# Designing a helical minibinder against a Pseudomonas DUF3077 domain-containing protein

Target sequence: MDRYEPVNKSGITNAPTEELIKSMSQVAATLRSSFTLLLSAAVRLAEAGQDEEASGLVKLAKVIEDAEDTMRIHTKDASEGKIVKLNLH

Starting binder, 89 residues: MEDDKRTELERLFDLLIDIIEALVSGDDPEAAEEEAEEVGERAQELLDDDDDDDDIILLIKLLIQLIANIVDVLSVMRQIRQFRERRRG

Predicted complex (target, then binder):
Amino acid sequence: MDRYEPVNKSGITNAPTEELIKSMSQVAATLRSSFTLLLSAAVRLAEAGQDEEASGLVKLAKVIEDAEDTMRIHTKDASEGKIVKLNLH
Amino acid sequence: MEDDKRTELERLFDLLIDIIEALVSGDDPEAAEEEAEEVGERAQELLDDDDDDDDIILLIKLLIQLIANIVDVLSVMRQIRQFRERRRG
């Protein structure tokens, strides 16, 4: 029994966990802002006839949208008290 | 040459995709921040208003804005990592 390494299973929201959730939400919000910028620029490029550039911006917007979705999943897991392993180290 | 500048912009946007993917995976965040700084410096060097190619100027300014957003995200992710390391007692 004493061979179990400590596992952060408390998962219950506390002040440090709330800070993590806020930071992850801030990341997601910034990614959403970037998504909006990309789509707005893609529309402008398409209106100017630059279809290849517009398509490239849409592809990047999809990458950012996927990143936002990933961060929101992690944020939801943290808010539900699940153990969250971020690939930070 | 217009192809030269357009090719460089495509390369910088491809690097941005790599940076965003590294952000999500948490893989080598120091390298991701270094790449973000490099992309931003290159984008600033490309900012040349003489020719008045509105679409190219739009792309350069968009890239600069996106890099600023991504640097902010990477800074928050670093704070999250430092926070987690501090909690490990």
């Amino acid at each position: 029994m004493d061979r179990y390494e400590p596992v952060n299973k408390s998962g219950i929201t506390n002040a440090p966990t709330e800070e993590l959730i806020k930071s992850m939400s801030q990341v997601a919000a910034t990614l959403r802002s970037s998504f909006t910028l990309l789509l707005s620029a893609a529309v402008r490029l398409a209106e100017a006839g630059q279809d290849e550039e517009a398509s490239g911006l849409v592809k990047l917007a999809k990458v950012i949208e996927d990143a936002e979705d990933t961060m929101r999943i992690h944020t939801k897991d943290a808010s539900e008290g699940k153990i969250v392993k971020l690939n930070l180290h | 040459m217009e192809d030269d500048k357009r090719t460089e912009l495509e390369r910088l946007f491809d690097l941005l995709i790599d940076i965003i993917e590294a952000l999500v995976s948490g893989d080598d965040p120091e390298a991701a921040e270094e790449e973000a700084e490099e992309v931003g410096e290159r984008a600033q060097e490309l900012l040349d208003d003489d020719d008045d190619d509105d679409d190219i100027i739009l792309l350069i300014k968009l890239l600069i804005q996106l890099i600023a957003n991504i640097v902010d995200v990477l800074s928050v992710m670093r704070q999250i990592r430092q926070f987690r390391e501090r909690r490990r007692g």

The site on this DUF3077 protein is largely helical and hydrophobic. Binder helix 1 lays F13, I17, I20 and V24 along the target stretch from L57 to T70, while binder helix 3 follows the target from L45 back to L20. All structures and outcomes here are predictions from modelling, with no experimental test behind them. Each mutant is built from, and compared with, the incumbent, the best design up to that point.

## 1. P29N and R81E

With P29N in helix 2 and R81E in helix 3, predicted binding is greatly reduced. Neither original residue holds a steady contact with the target, yet the mutant cannot be placed on it reliably. The contacts offer no explanation, and the starting design remains the incumbent.

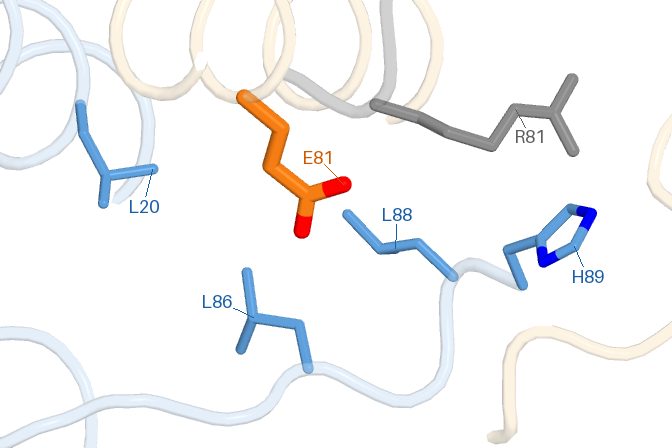
Binder R81E near target L20, L86, L88 and H89, with the old side chain gray, the new one orange and target residues blue. Here and below, any dashes link polar atoms that lie close in one sampled model; only those that persist from model to model count as bonds in the text.

## 2. G26F

The loop substitution G26F leaves predicted binding essentially unchanged. Glycine and phenylalanine alike only graze target N87 and L88, so the added ring seems to find little surface to bury. It is not kept.

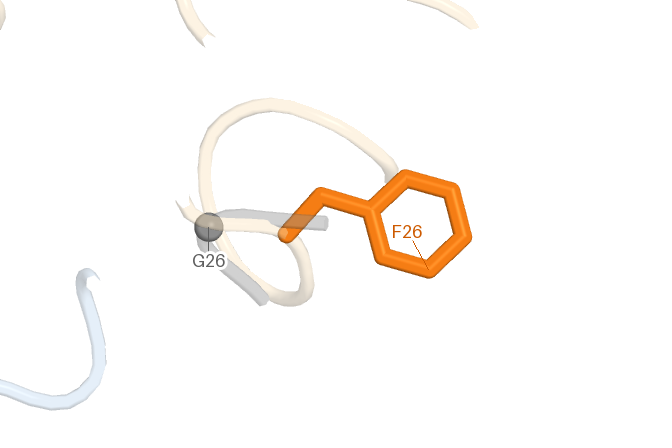
Binder G26F, with no target residue close enough to be drawn.

## 3. R81Y and R88N

Combining R81Y in helix 3 with R88N in the terminal loop outperforms the incumbent in silico. Neither position contacts the target steadily, before or after, but the binder settles differently. Its L16 gains target L60, V76 gains M24, and M77 gains H74. Meanwhile binder V73, I80 and F83 leave target T30, S23 and P16, respectively.

The benefit appears indirect and cannot be assigned to either substitution. Both are carried forward in the new incumbent.

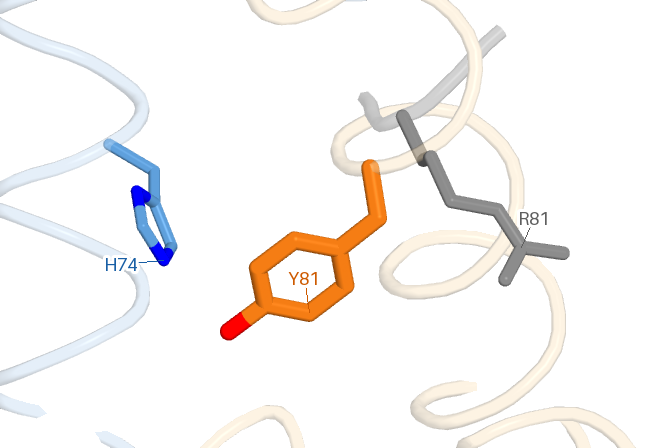
Binder R81Y near target H74.

## 4. L58F

The predicted effect of L58F, in helix 3, is strongly positive. The leucine rests against target L45, whereas the phenylalanine lies against A41 and R44. A small alanine can leave room for a ring, and arginine offers a long side chain to lie along, so better filling of this surface is a plausible cause.

Elsewhere, binder I17 gains target L60 and F83 gains V84, although L62 loses L38 and E10 approaches the like-charged target E53. This mutant becomes the incumbent.

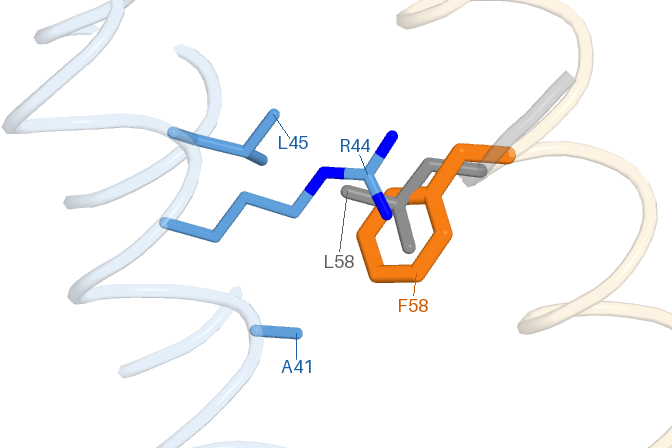
Binder L58F with target A41, R44 and L45.

## 5. V76D

V76D, in helix 3, underperforms in silico by a wide margin. The valine nestles among target S23, M24, V27 and M71, while aspartate only brushes S23, Q26 and V27. Binder M77 also loses target H74. A carboxylate is costly to strip of water, and this mostly nonpolar patch probably offers little in return. The incumbent stands.

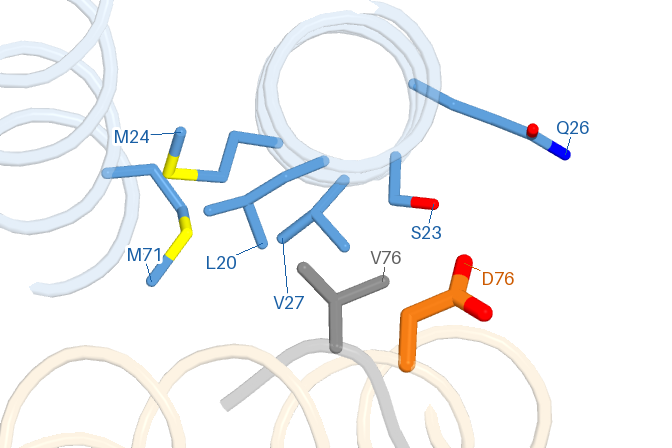
Binder V76D with target L20, S23, M24, Q26, V27 and M71.

## 6. D3E and V76D

Pairing D3E in helix 1 with V76D again gives greatly reduced predicted binding. Position 3 has no steady target contact as either acid. D76 once more loses the valine's hold on target M24 and M71, and the binder moves. V76D alone suffices for a loss of this order, and the mutant is discarded.

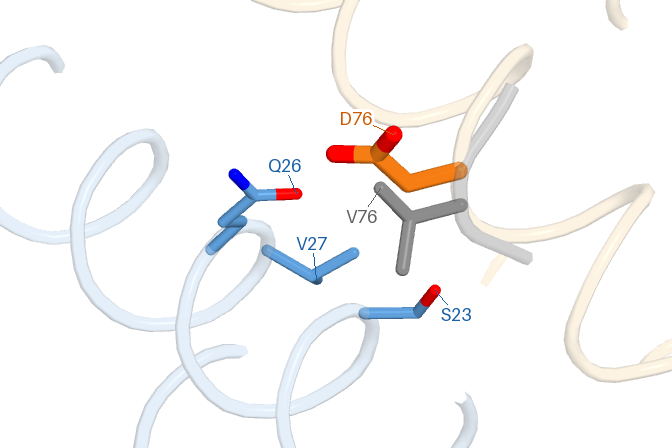
Binder V76D with target S23, Q26 and V27.

## 7. R84L

For R84L, in the terminal loop, the predicted effect is negative. The arginine forms a salt bridge with target D77, hydrogen-bonds to H74 and leans on I83. Leucine can make neither polar interaction and instead meets target L20, V84 and L86. The binder shifts, taking its V76 away from target M24 and M71. The new hydrophobic contacts apparently do not repay these losses, so R84 stays.

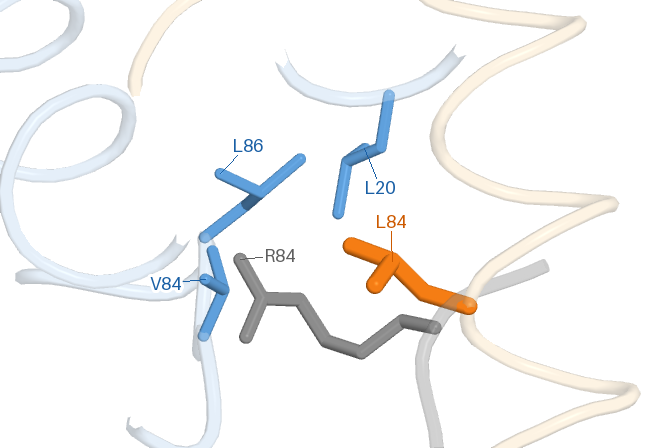
Binder R84L with target L20, V84 and L86.

## 8. I80V

Predicted binding is about the same with I80V, in helix 3. The shorter side chain keeps target M24 and H74 but no longer reaches M71, suggesting that this particular contact is dispensable. The incumbent keeps its isoleucine.

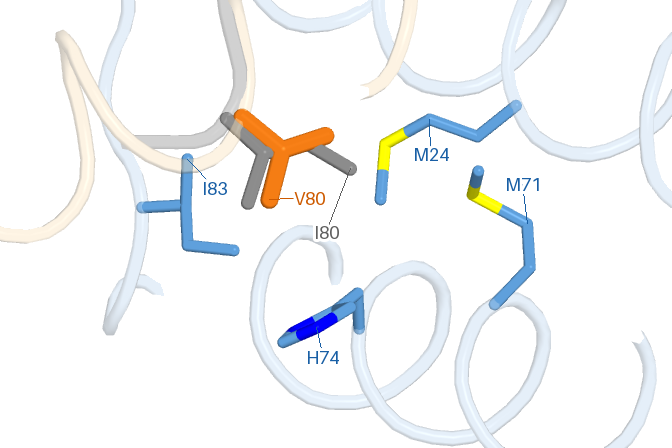
Binder I80V with target M24, M71, H74 and I83.

## 9. N69Q and Q79K

The helix 3 pair N69Q and Q79K underperforms heavily in silico. N69 sits against target T30 and hydrogen-bonds to S34; glutamine retains both and adds a bond to S33. Q79 touches target L20 and hydrogen-bonds to K85, whereas lysine finds no steady partner, perhaps repelled by K85. The binder also moves, and its V76 loses target M24 and M71. This mutant alone cannot apportion the loss, and neither substitution is kept.

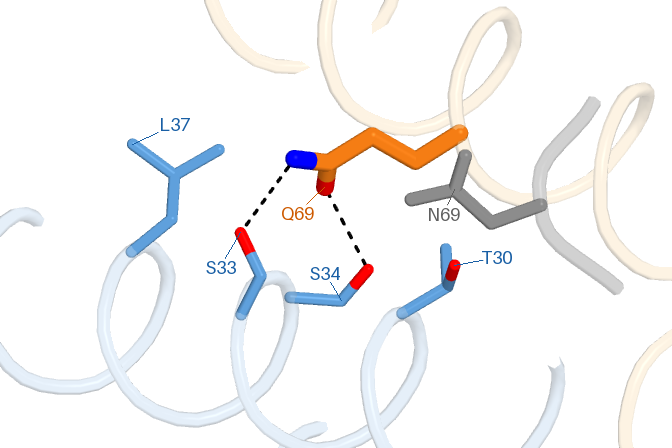
Binder N69Q with target T30, S33, S34 and L37.

## 10. N69Q and V76D

When N69Q accompanies V76D, the predicted effect is strongly negative. No dependable bound arrangement emerges, so nothing can be said about new contacts. The mutant alters both the hydrogen-bonding partner of target S34 and the valine beside M24 and V27, and the latter change is already costly by itself. The incumbent is retained.

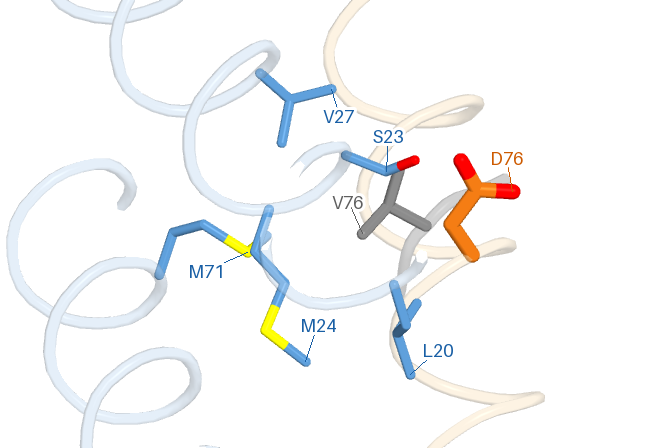
Binder V76D superimposed beside target L20, S23, M24, V27 and M71.

## 11. I17R and R84H

I17R in helix 1 together with R84H sharply reduces predicted binding. I17 lies against target K59 and L60; arginine lies against L60 and V63, bringing a charge to a hydrophobic surface. H84 merely skims target V84, without the arginine's links to D77 and H74. The binder shifts, and its V76 again loses target M24 and M71. Either substitution could contribute, and both are dropped.

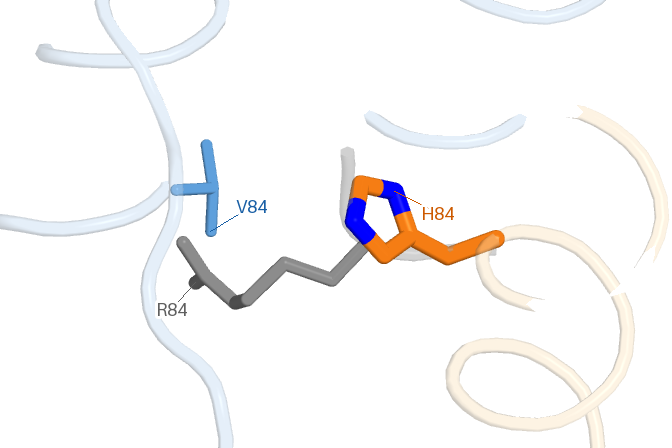
Binder R84H with target V84.

## 12. D72Y

The helix 3 mutant D72Y greatly underperforms the incumbent in silico. Aspartate hardly reaches target V27, while tyrosine rests on it and hydrogen-bonds to Q26. However, binder I17 loses target K59, V76 loses M71, and Q79 loses its hydrogen bond to K85. Accommodating the ring may disturb the fit elsewhere, although the contacts do not clearly account for so large a penalty. D72 stays.

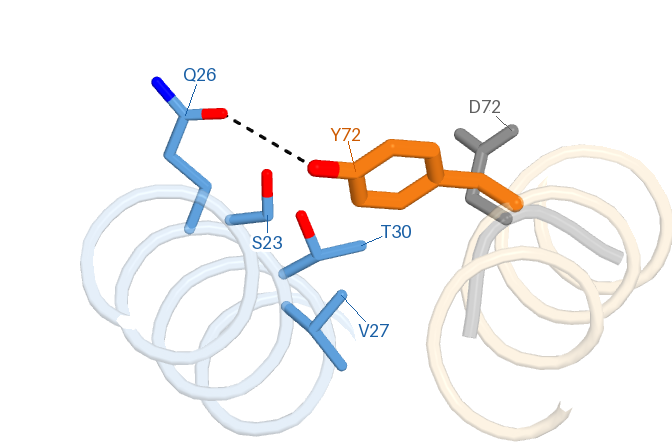
Binder D72Y with target S23, Q26, V27 and T30.

## 13. N69Q

On its own, N69Q has a strongly negative predicted effect. As in mutant 9, glutamine keeps target T30 and S34 and adds a hydrogen bond to S33, while the binder shifts and its V76 leaves target M24 and M71. A likely reading is that the extra methylene forces helix 3 to sit differently, at a cost greater than the new bond is worth. Mutant 9's large loss therefore need not depend on Q79K. The incumbent is unchanged.

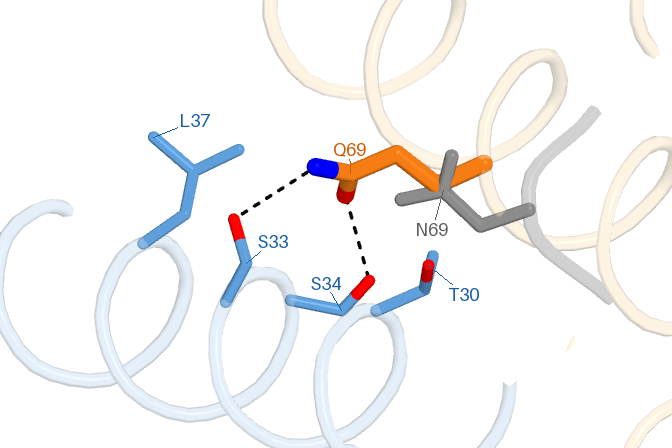
Binder N69Q beside target T30, S33, S34 and L37.

## 14. D55E and R84L

Predicted binding is reduced with D55E in helix 3 plus R84L. D55 forms a salt bridge with target R44, but the longer glutamate touches Q50 and approaches the like-charged E53. L84 contacts target L86 in place of the arginine's partners, and the binder moves. Because R84L alone underperforms similarly, any separate cost of D55E is unresolved. Neither is kept.

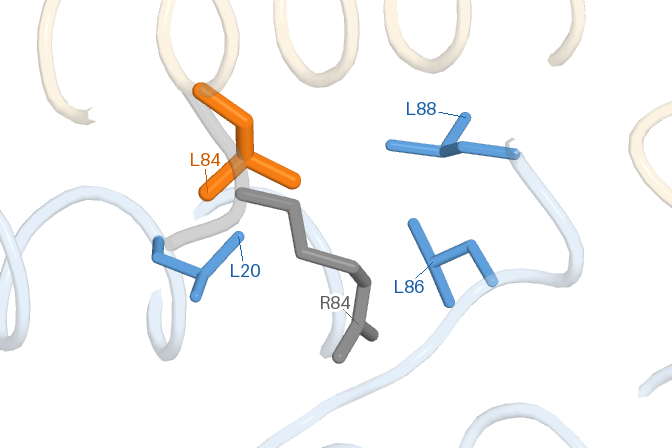
Binder R84L with target L20, L86 and L88.

## 15. V73F and I80A

With V73F and I80A, both in helix 3, the predicted effect is roughly neutral. Phenylalanine keeps the valine's contacts with target V27 and L31 and extends to A67 and M71. Alanine retains H74 but gives up M24 and M71. Gain and loss may cancel, or both substitutions may matter little. The incumbent stays.

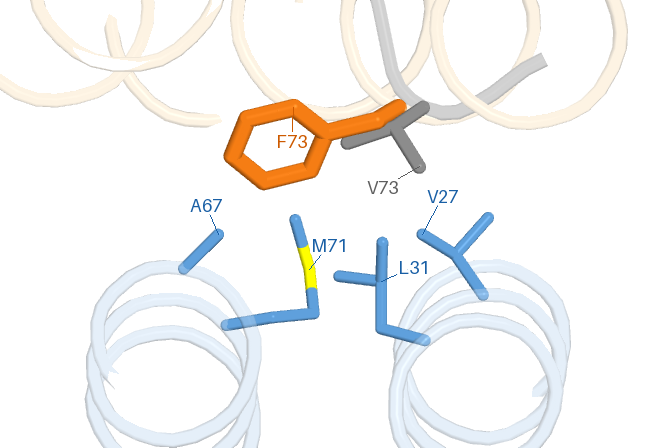
Binder V73F with target V27, L31, A67 and M71.

## 16. V24M

V24M, in helix 1, performs about as well as the incumbent in silico. Methionine preserves the valine's contact with target A67 and also reaches T70. This end of the helix seems to accept a longer side chain without rewarding it, and the substitution is not adopted.

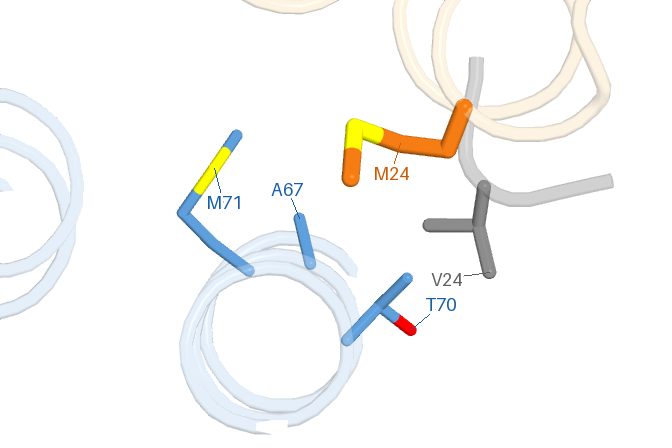
Binder V24M with target A67, T70 and M71.

## What this target wants from a binder

The best design is mutant 4, which carries L58F, R81Y and R88N and far outperforms the starting binder in silico, with a confidently modelled interface.

Final sequence: MEDDKRTELERLFDLLIDIIEALVSGDDPEAAEEEAEEVGERAQELLDDDDDDDDIIFLIKLLIQLIANIVDVLSVMRQIYQFRERRNG

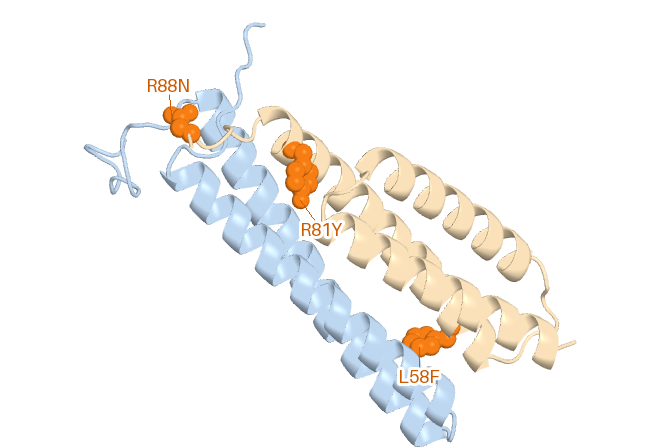
The final complex, with the target pale blue, the binder pale orange and side chains that differ from the start shown as orange spheres.

The predictions favor a long hydrophobic face held by a few well-placed polar residues. Binder F13, L16, I17, I20 and V24 cover the target from L57 to A67, and binder L59, L62 and L66 cover target S34, L37, L38, L45 and L57. Most of these positions are not tested individually.

The clearest preferences lie on helix 3: an aromatic ring at 58 against target A41 and R44, a short amide at 69 for S34, and a nonpolar side chain such as valine at 76 against M24, V27 and M71. Just beyond the helix, arginine at 84 suits target D77 and H74. Binder D55 pairs with target R44, though its separate value is uncertain. Y81 and N88 are favored as a pair despite lacking steady contacts, while positions 24, 26, 73 and 80 tolerate the changes tried.

The predictions argue against an acid at 76, glutamine at 69, tyrosine at 72 and leucine at 84. Several such substitutions add local contacts while drawing binder V76 away from target M71, so a new contact is best judged by what happens to the rest of the interface.